# Side-chain swaps in a minibinder against a putative acyl-CoA thioesterase

Our target is a putative acyl-CoA thioesterase from Pentapetalae, or possibly one domain of it.

Target sequence: MARTPAAAAPNTSSEKTSSASTTTIIHKNLPPESANIVVEFFSDTATPDTSLNYNCNDFYSHLICDVLKADLVQHGRISCTVTVQPSVTNDYNGLHGGAIASIAERLAIACARTVVALDKQLFLGELSMSYLSVAAQNEVLAVDGSVVRSGRNLTVVAIEFRIKKTQKPVYLARATLYHMPASKL

Starting minibinder: MKVEEVNVIEQGNRRVYGYDVINEEKGKDYNAFVELTLNEKGRVLKIDVEYYDPNSRQFILLYSKIYKKPRSIEEAVEEGIEKLKEYLGR

In silico complex, binder last:
Amino acid sequence: MARTPAAAAPNTSSEKTSSASTTTIIHKNLPPESANIVVEFFSDTATPDTSLNYNCNDFYSHLICDVLKADLVQHGRISCTVTVQPSVTNDYNGLHGGAIASIAERLAIACARTVVALDKQLFLGELSMSYLSVAAQNEVLAVDGSVVRSGRNLTVVAIEFRIKKTQKPVYLARATLYHMPASKL
Amino acid sequence: MKVEEVNVIEQGNRRVYGYDVINEEKGKDYNAFVELTLNEKGRVLKIDVEYYDPNSRQFILLYSKIYKKPRSIEEAVEEGIEKLKEYLGR
Repeated sequence: MARTPAAAAPNTSSEKTSSASTTTIIHKNLPPESANIVVEFFSDTATPDTSLNYNCNDFYSHLICDVLKADLVQHGRISCTVTVQPSVTNDYNGLHGGAIASIAERLAIACARTVVALDKQLFLGELSMSYLSVAAQNEVLAVDGSVVRSGRNLTVVAIEFRIKKTQKPVYLARATLYHMPASKL
Repeated sequence: MKVEEVNVIEQGNRRVYGYDVINEEKGKDYNAFVELTLNEKGRVLKIDVEYYDPNSRQFILLYSKIYKKPRSIEEAVEEGIEKLKEYLGR
């Protein structure tokens, strides 16, 4: 018996986003030092006023951060929302396979960051993807990353993409991240 | 031989302990894991003991047991550490 119950509530108001800030909830089971780093990871390319700026020097990071929003961050798990915007669709108006893999990689590193000691660098060693169906343009996905296990020098993260409204799984990923000591001064 | 806990991951009905197992006599270190499957009251139904083999890039199952009577987490972890020492210390 597994399962997240259906994601809860529908939401919110729709249109007025003038001064709306992106709000990420940080669970108390995550130490503040780790939380700060993880939050910065999701906002390090946030230039919220620049949806016009398709030619940023760090284009790839902007592209992913425009569509990937962290909703809840906790020890060993991050829950996100992805909106399939035109910028990340393929020629068939579905979420581009490369974008899916990039989202999975970014989320896997962030999840591992919530568990792995801060003095270790994280490197993606393996990423596997299962494409179960297609998320069409404008679809809203719930994307969850969960640490499966973490040891001395490796961490395994499982990632599941589901249609937020129906909870139907559309993509699955598994990542193995290796730990290395950070450089010293 | 030293067994040092590195992390504990709790997800749903699973609890996974990560260990660094150091066999100083053979000069080997292992990424090892004790995975517990819990019932709704937090008692242990199943234990799996594994390590990661970097040469094959696989997790190798050393020991697995389904308990007829659920155990406390402490009892299961103690058994898992005993099995790690038994299999990785020979």

Every structure and binding effect here is computed, and nothing has been measured.

## Tyrosine in place of Arg14, glutamine in place of Arg57

We begin with the starting binder as the template, meaning the best design so far. Its Arg14 sits near the like-charged target Arg149, and its Arg57 forms a salt bridge with target Glu126.

Together, these swaps are predicted to weaken binding, so we keep the template. The variant has no reliable pose, but losing the charge that pairs with Glu126 is a plausible cost.

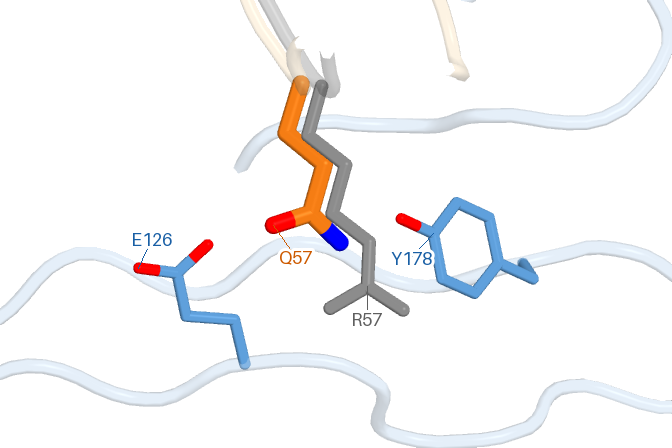
Glutamine in place of Arg57 near target Glu126 and Tyr178, with the old side chain gray, the new one orange and the target blue. The close-ups each come from a single predicted structure, whose polar contacts are dashed; the discussion ignores those that don't recur across predictions.

## Leucine in place of Arg14, valine in place of Phe33

Arg14, the neighbor of target Arg149, now changes along with Phe33, which lies on the binder's third strand against target Arg149, Ser150 and Gly151.

Predicted affinity decreases sharply. We have no trustworthy pose, though valine may be too small to cover the ring's patch.

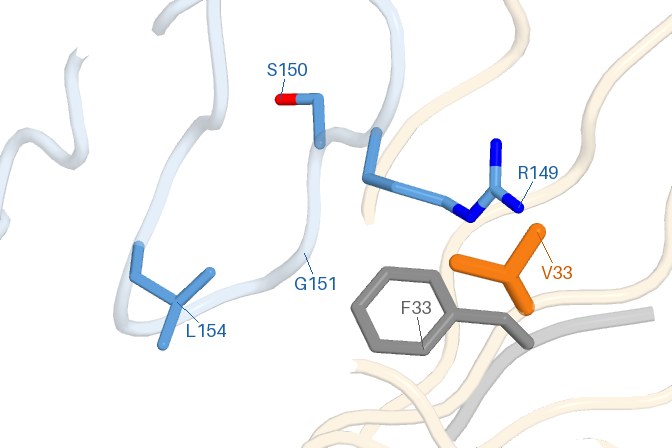
Valine in place of Phe33, beside target Arg149, Ser150, Gly151 and Leu154.

## Asparagine in place of Asp29, aspartate in place of Asn31

On that same strand, Asp29 only grazes target Arg152. Asn31 hydrogen-bonds to the target backbone at Arg152 and Asn153 and to the Asn153 side chain, and rests against Leu154.

This pair is predicted to be highly beneficial, and it becomes the template. Asn29 makes no lasting contact, while Asp31 keeps its predecessor's contacts and adds packing against Asn153. A carboxylate may accept this target loop's hydrogen bonds more strongly, but we cannot credit either swap alone.

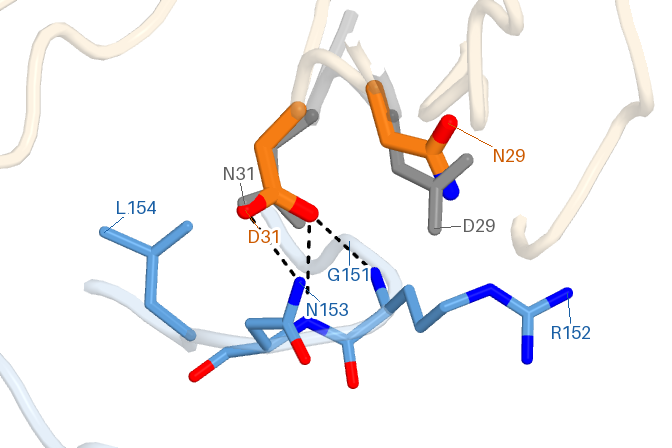
Aspartate in place of Asn31 and asparagine in place of Asp29, beside target Gly151 through Leu154.

## Glutamate in place of both Gln11 and Arg14

In the new template, both residues hydrogen-bond to the target backbone, Gln11 at Gly76 and Arg14 at Val148.

The swaps are predicted to be neutral, and we do not carry them forward. Glu11 gains a salt bridge with target Arg77, while Glu14 has no stable partner, so gains and losses may cancel.

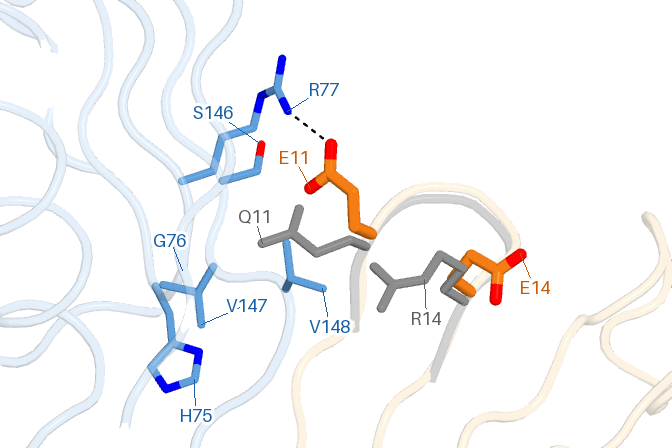
Glutamate in place of Gln11 and Arg14, near target Gly76, Arg77 and Val148.

## Leucine in place of Asp31, histidine in place of Glu50

Asp31 holds the target loop at Arg152 and Asn153, and Glu50, on the fourth strand, pairs with target Arg149.

The change is predicted to be very damaging, and no dependable pose emerges. Leucine's side chain cannot hydrogen-bond and histidine lacks the negative charge, so both attachments probably suffer.

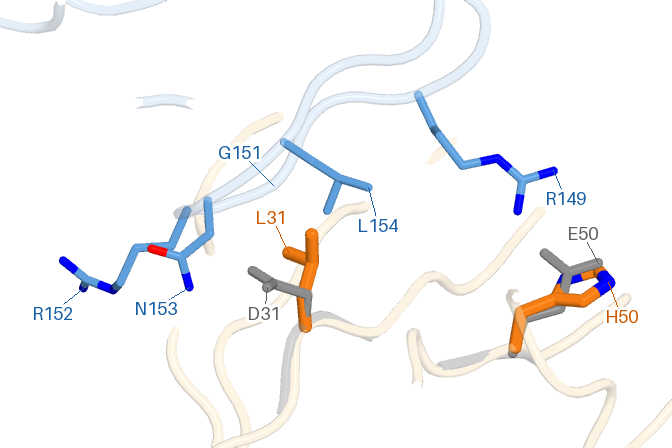
Leucine in place of Asp31 and histidine in place of Glu50, overlaid on the template's pose near target Arg149, Arg152 and Asn153.

## Glutamine in place of both Val6 and Ile9

Let's move to the first strand, where Val6 touches target Gly151 and Arg152, and Ile9 meets target Val115, Val147 and Ser150.

We see a large decrease in predicted affinity. Gln6 keeps both neighbors, but Gln9 retains only Val147, and binder Asn7 loses its hydrogen bond to Ser150. A polar amide probably suits the two target valines poorly.

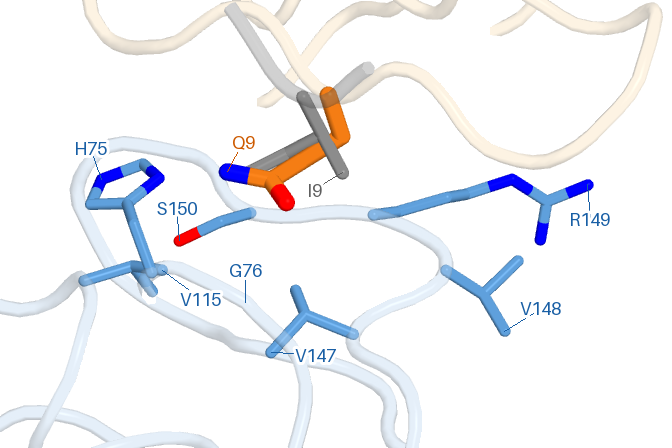
Glutamine in place of Ile9, near target Val115, Val147 and Ser150.

## Tryptophan in place of Val16, lysine in place of Arg57

Val16, on the second strand, just brushes target Val148 and Arg149. Arg57 pairs with target Glu126.

This variant is predicted to be strongly deleterious. Yet Lys57 keeps the salt bridge, and Trp16 lies against Val148 and hydrogen-bonds to its backbone. The contacts do not explain the loss.

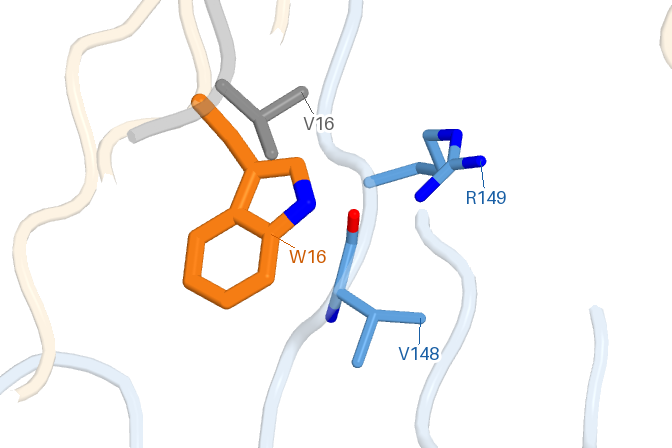
Tryptophan in place of Val16, beside target Val148 and Arg149.

## Glutamine in place of Asn7, leucine in place of Ile9

Asn7 hydrogen-bonds to target Ser150, and Ile9 covers target Val115, Val147 and Ser150.

Predicted affinity decreases. Gln7 still touches Ser150 but bonds to the Val115 backbone instead, while Leu9 touches Val147 and target Arg149. Both swaps preserve chemical character, which suggests that length and branching matter here.

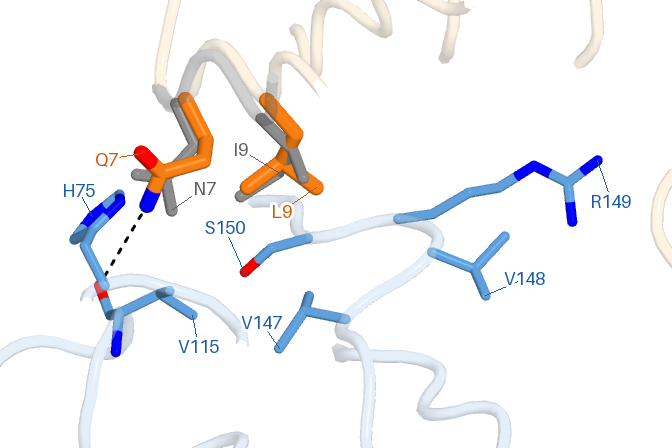
Leucine in place of Ile9 and glutamine in place of Asn7, near target Val115, Val147, Arg149 and Ser150.

## Aspartate in place of Glu50, glutamate in place of Gln58

Glu50 forms a salt bridge with target Arg149, while Gln58, on the fifth strand, has no regular target partner.

The pair is predicted to strengthen binding and joins the template. Asp50 keeps the bridge, Glu58 remains unengaged, and binder Phe33 now reaches target Leu154. The shorter acid may let the sheet settle better, or the added charge may favor this arginine-bearing surface.

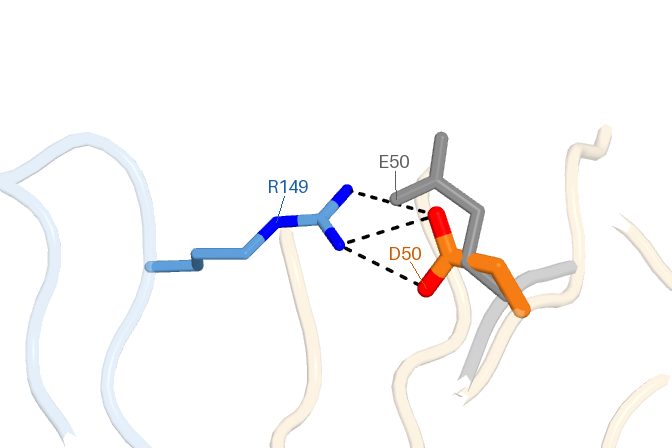
Aspartate in place of Glu50, beside target Arg149.

## Serine in place of Asp50, leucine in place of Phe59

Asp50 pairs with target Arg149, and Phe59 lies across target Arg149, Leu154 and Val156.

Here the swaps are predicted to be very harmful. Ser50 scarcely reaches Arg149, and Leu59 touches only that arginine. Losing a charge pair and hydrophobic coverage together is the likely cause.

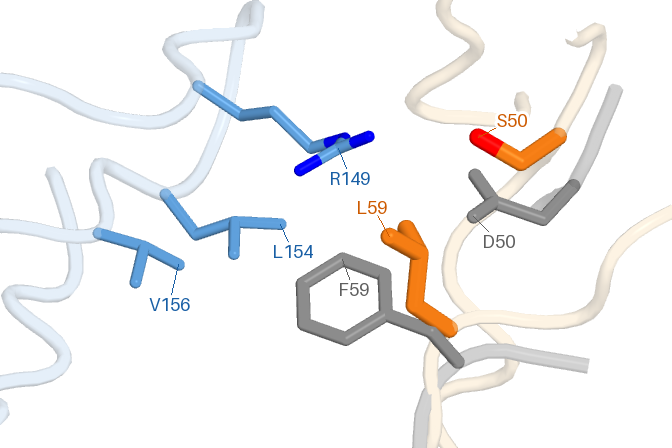
Leucine in place of Phe59 and serine in place of Asp50, near target Arg149, Leu154 and Val156.

## Glutamine in place of both Glu35 and Asp50

Each of these binder acids forms a salt bridge with target Arg149.

Replacing them is predicted to weaken binding greatly. Gln35 hardly contacts the arginine, and Gln50 offers it a hydrogen bond. Neutral amides appear to be poor substitutes for negative charge here.

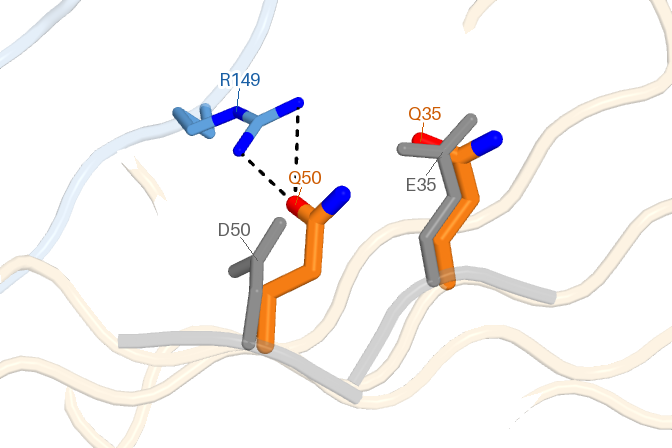
Glutamine in place of Asp50 and Glu35, beside target Arg149.

## Glutamine in place of Asn7, aspartate in place of Phe33

In this template, Asn7 bonds to target Ser150 and the Val115 backbone. Phe33 covers target Arg149 through Gly151, plus Leu154.

Predicted affinity decreases steeply. Gln7 loses the Ser150 bond, and Asp33 trades the ring's packing for a salt bridge with Arg149. Binder Val6, Ile9 and Val16 each lose a contact too, so the new bridge probably cannot repay the lost packing.

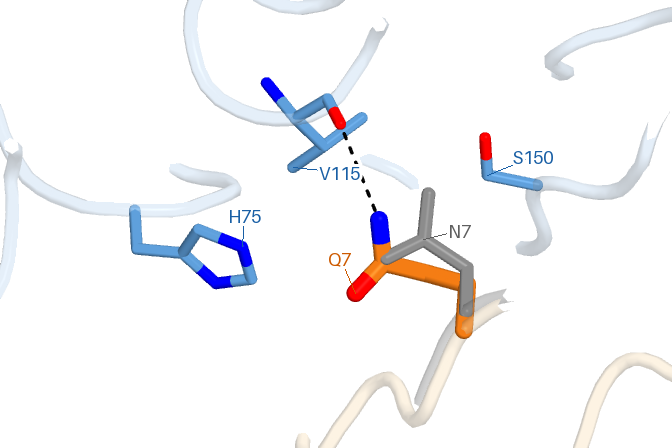
Glutamine in place of Asn7, near target His75, Val115 and Ser150.

## Isoleucine in place of both Val77 and Tyr87

Both residues belong to the binder's helix, and neither consistently touches the target.

The swaps are predicted to be tolerated, with essentially no change, and the template stays. Neither isoleucine engages the target, which is presumably why.

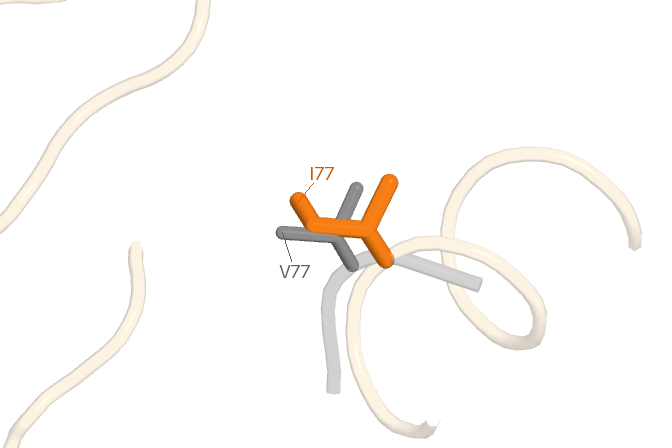
Isoleucine in place of binder Val77, with no target residue close enough to draw.

## Methionine in place of both Phe33 and Phe59

Both rings touch target Arg149 and Leu154. Phe33 also covers target Ser150 and Gly151, and Phe59 reaches target Val156.

This pair is predicted to be severely damaging, and the pose is uncertain. Methionine is hydrophobic but flexible, so the site may need a flat, rigid ring at one or both positions.

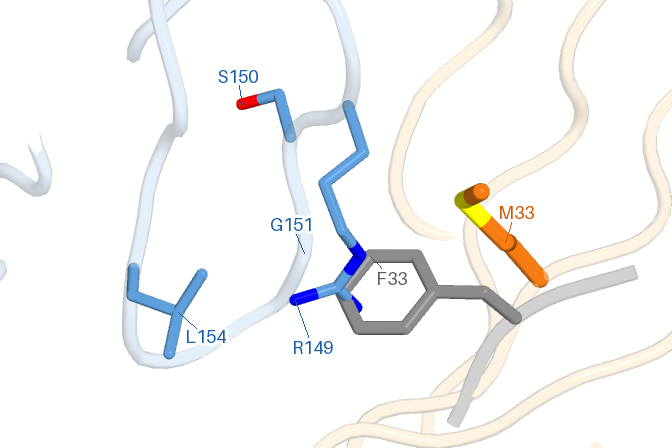
Methionine in place of Phe33, beside target Arg149, Ser150, Gly151 and Leu154.

## Tyrosine in place of Val16, tryptophan in place of Asp31

Val16 now rests on target Arg149, while Asp31 bonds to target Arg152 and Asn153.

Binding is predicted to weaken drastically, with no credible pose to inspect. Tryptophan probably cannot reproduce aspartate's hydrogen bonds, and either large ring could crowd the interface.

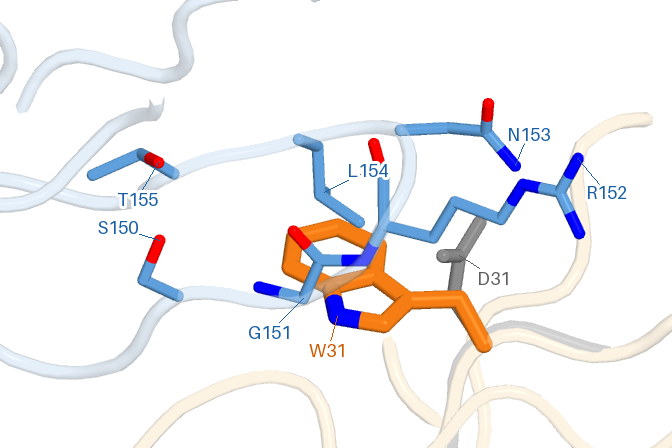
Tryptophan in place of Asp31, overlaid on the template's pose beside target Ser150 through Thr155.

## Tyrosine in place of Ile9, glutamate in place of Arg57

Ile9 contacts target Val115, Val147, Arg149 and Ser150, and Arg57 pairs with target Glu126.

The combination is predicted to be highly deleterious. Tyr9 gains hydrogen bonds to the target backbone at Val148 and Arg149 but leaves Val115 and Ser150, while Glu57 puts a negative charge beside Glu126. Repulsion and disturbed packing may both contribute.

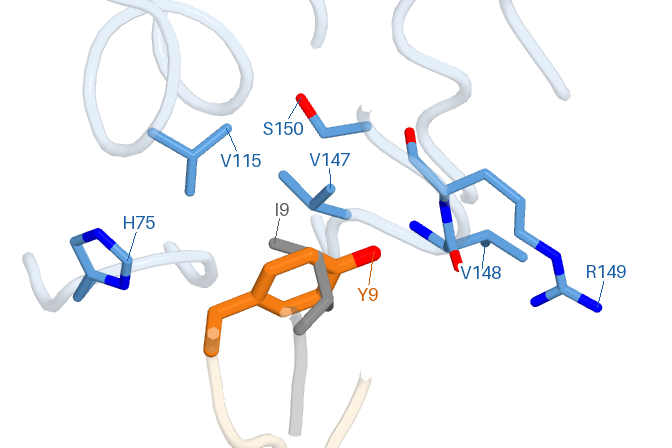
Tyrosine in place of Ile9, near target Val115 and Val147 through Ser150.

## Leucine in place of Ile9, histidine in place of Phe33

Both residues touch target Arg149 and Ser150. Ile9 extends to target Val115 and Val147, and Phe33 to target Gly151 and Leu154.

These swaps are predicted to be harmful. Leu9 keeps only the valines, while His33 touches Arg149 and bonds to the Ser150 backbone. Reduced packing seems to outweigh the new hydrogen bonding.

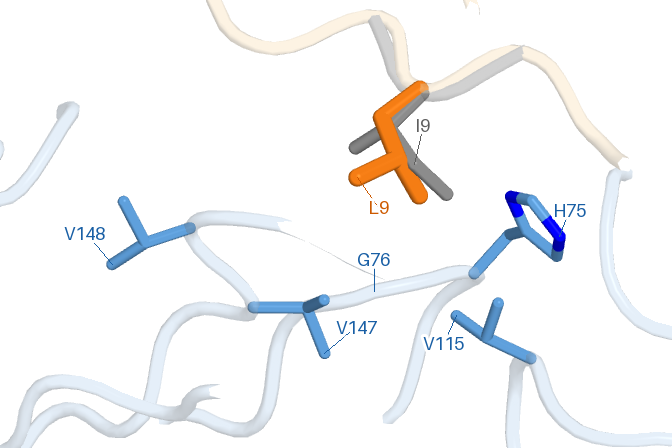
Leucine in place of Ile9 near target Val115 and Val147, with the template overlaid on the variant's pose.

## Glutamate in place of both Asn7 and Asp31

Asn7 hydrogen-bonds to target Val115 and Ser150, and Asp31 to target Arg152 and Asn153.

Predicted affinity decreases. Glu7 loses both hydrogen bonds. Glu31 bonds to the target backbone from Arg152 through Leu154 but loses the bond to the Asn153 side chain, and binder Phe33 leaves Leu154. The longer side chains may fit these sites less well.

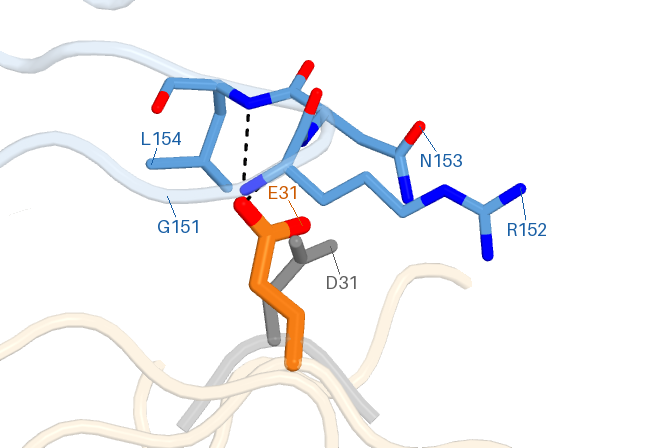
Glutamate in place of Asp31, beside target Gly151 through Leu154.

## The final design and what this target wants

The best design has asparagine in place of Asp29, aspartate in place of both Asn31 and Glu50, and glutamate in place of Gln58. It is predicted to bind far better than the starting binder, and its interface is modelled with confidence.

Final sequence: MKVEEVNVIEQGNRRVYGYDVINEEKGKNYDAFVELTLNEKGRVLKIDVDYYDPNSREFILLYSKIYKKPRSIEEAVEEGIEKLKEYLGR

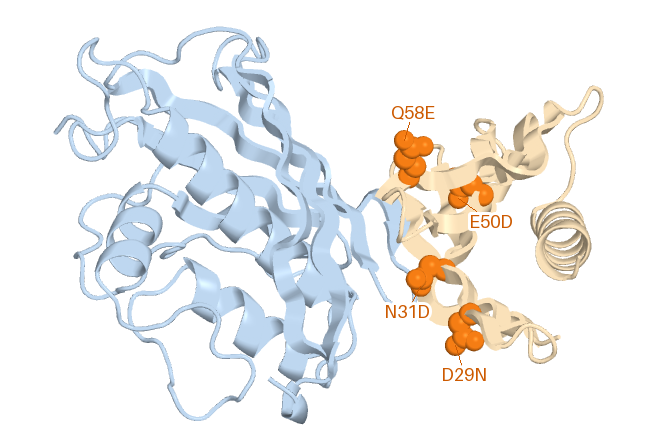
The final complex, with the target pale blue, the binder pale orange and the changed side chains as orange spheres.

So what should we take away? The predictions favor a binder sheet that covers the target from Arg149 to Leu154. Around target Arg149, they favor acids at binder positions 35 and 50 and phenylalanines at 33 and 59. At the target's Arg152 and Asn153 loop, they favor a short hydrogen-bond acceptor, binder Asp31, accompanied by Asn29.

At the edges, they favor binder Asn7 for hydrogen bonding, branched Ile9 against the target's valines, and positive Arg57 facing target Glu126. Binder Val6 and Asp20 also meet target Arg152, and binder Tyr52 meets target Leu154 and Tyr178, although Asp20 and Tyr52 are never varied.

The predictions argue against neutralizing the acids at 35 and 50, replacing the phenylalanine rings, adding bulk at 16 or 31, or making position 9 polar. Because every variant carries two swaps, each single-position preference remains an inference.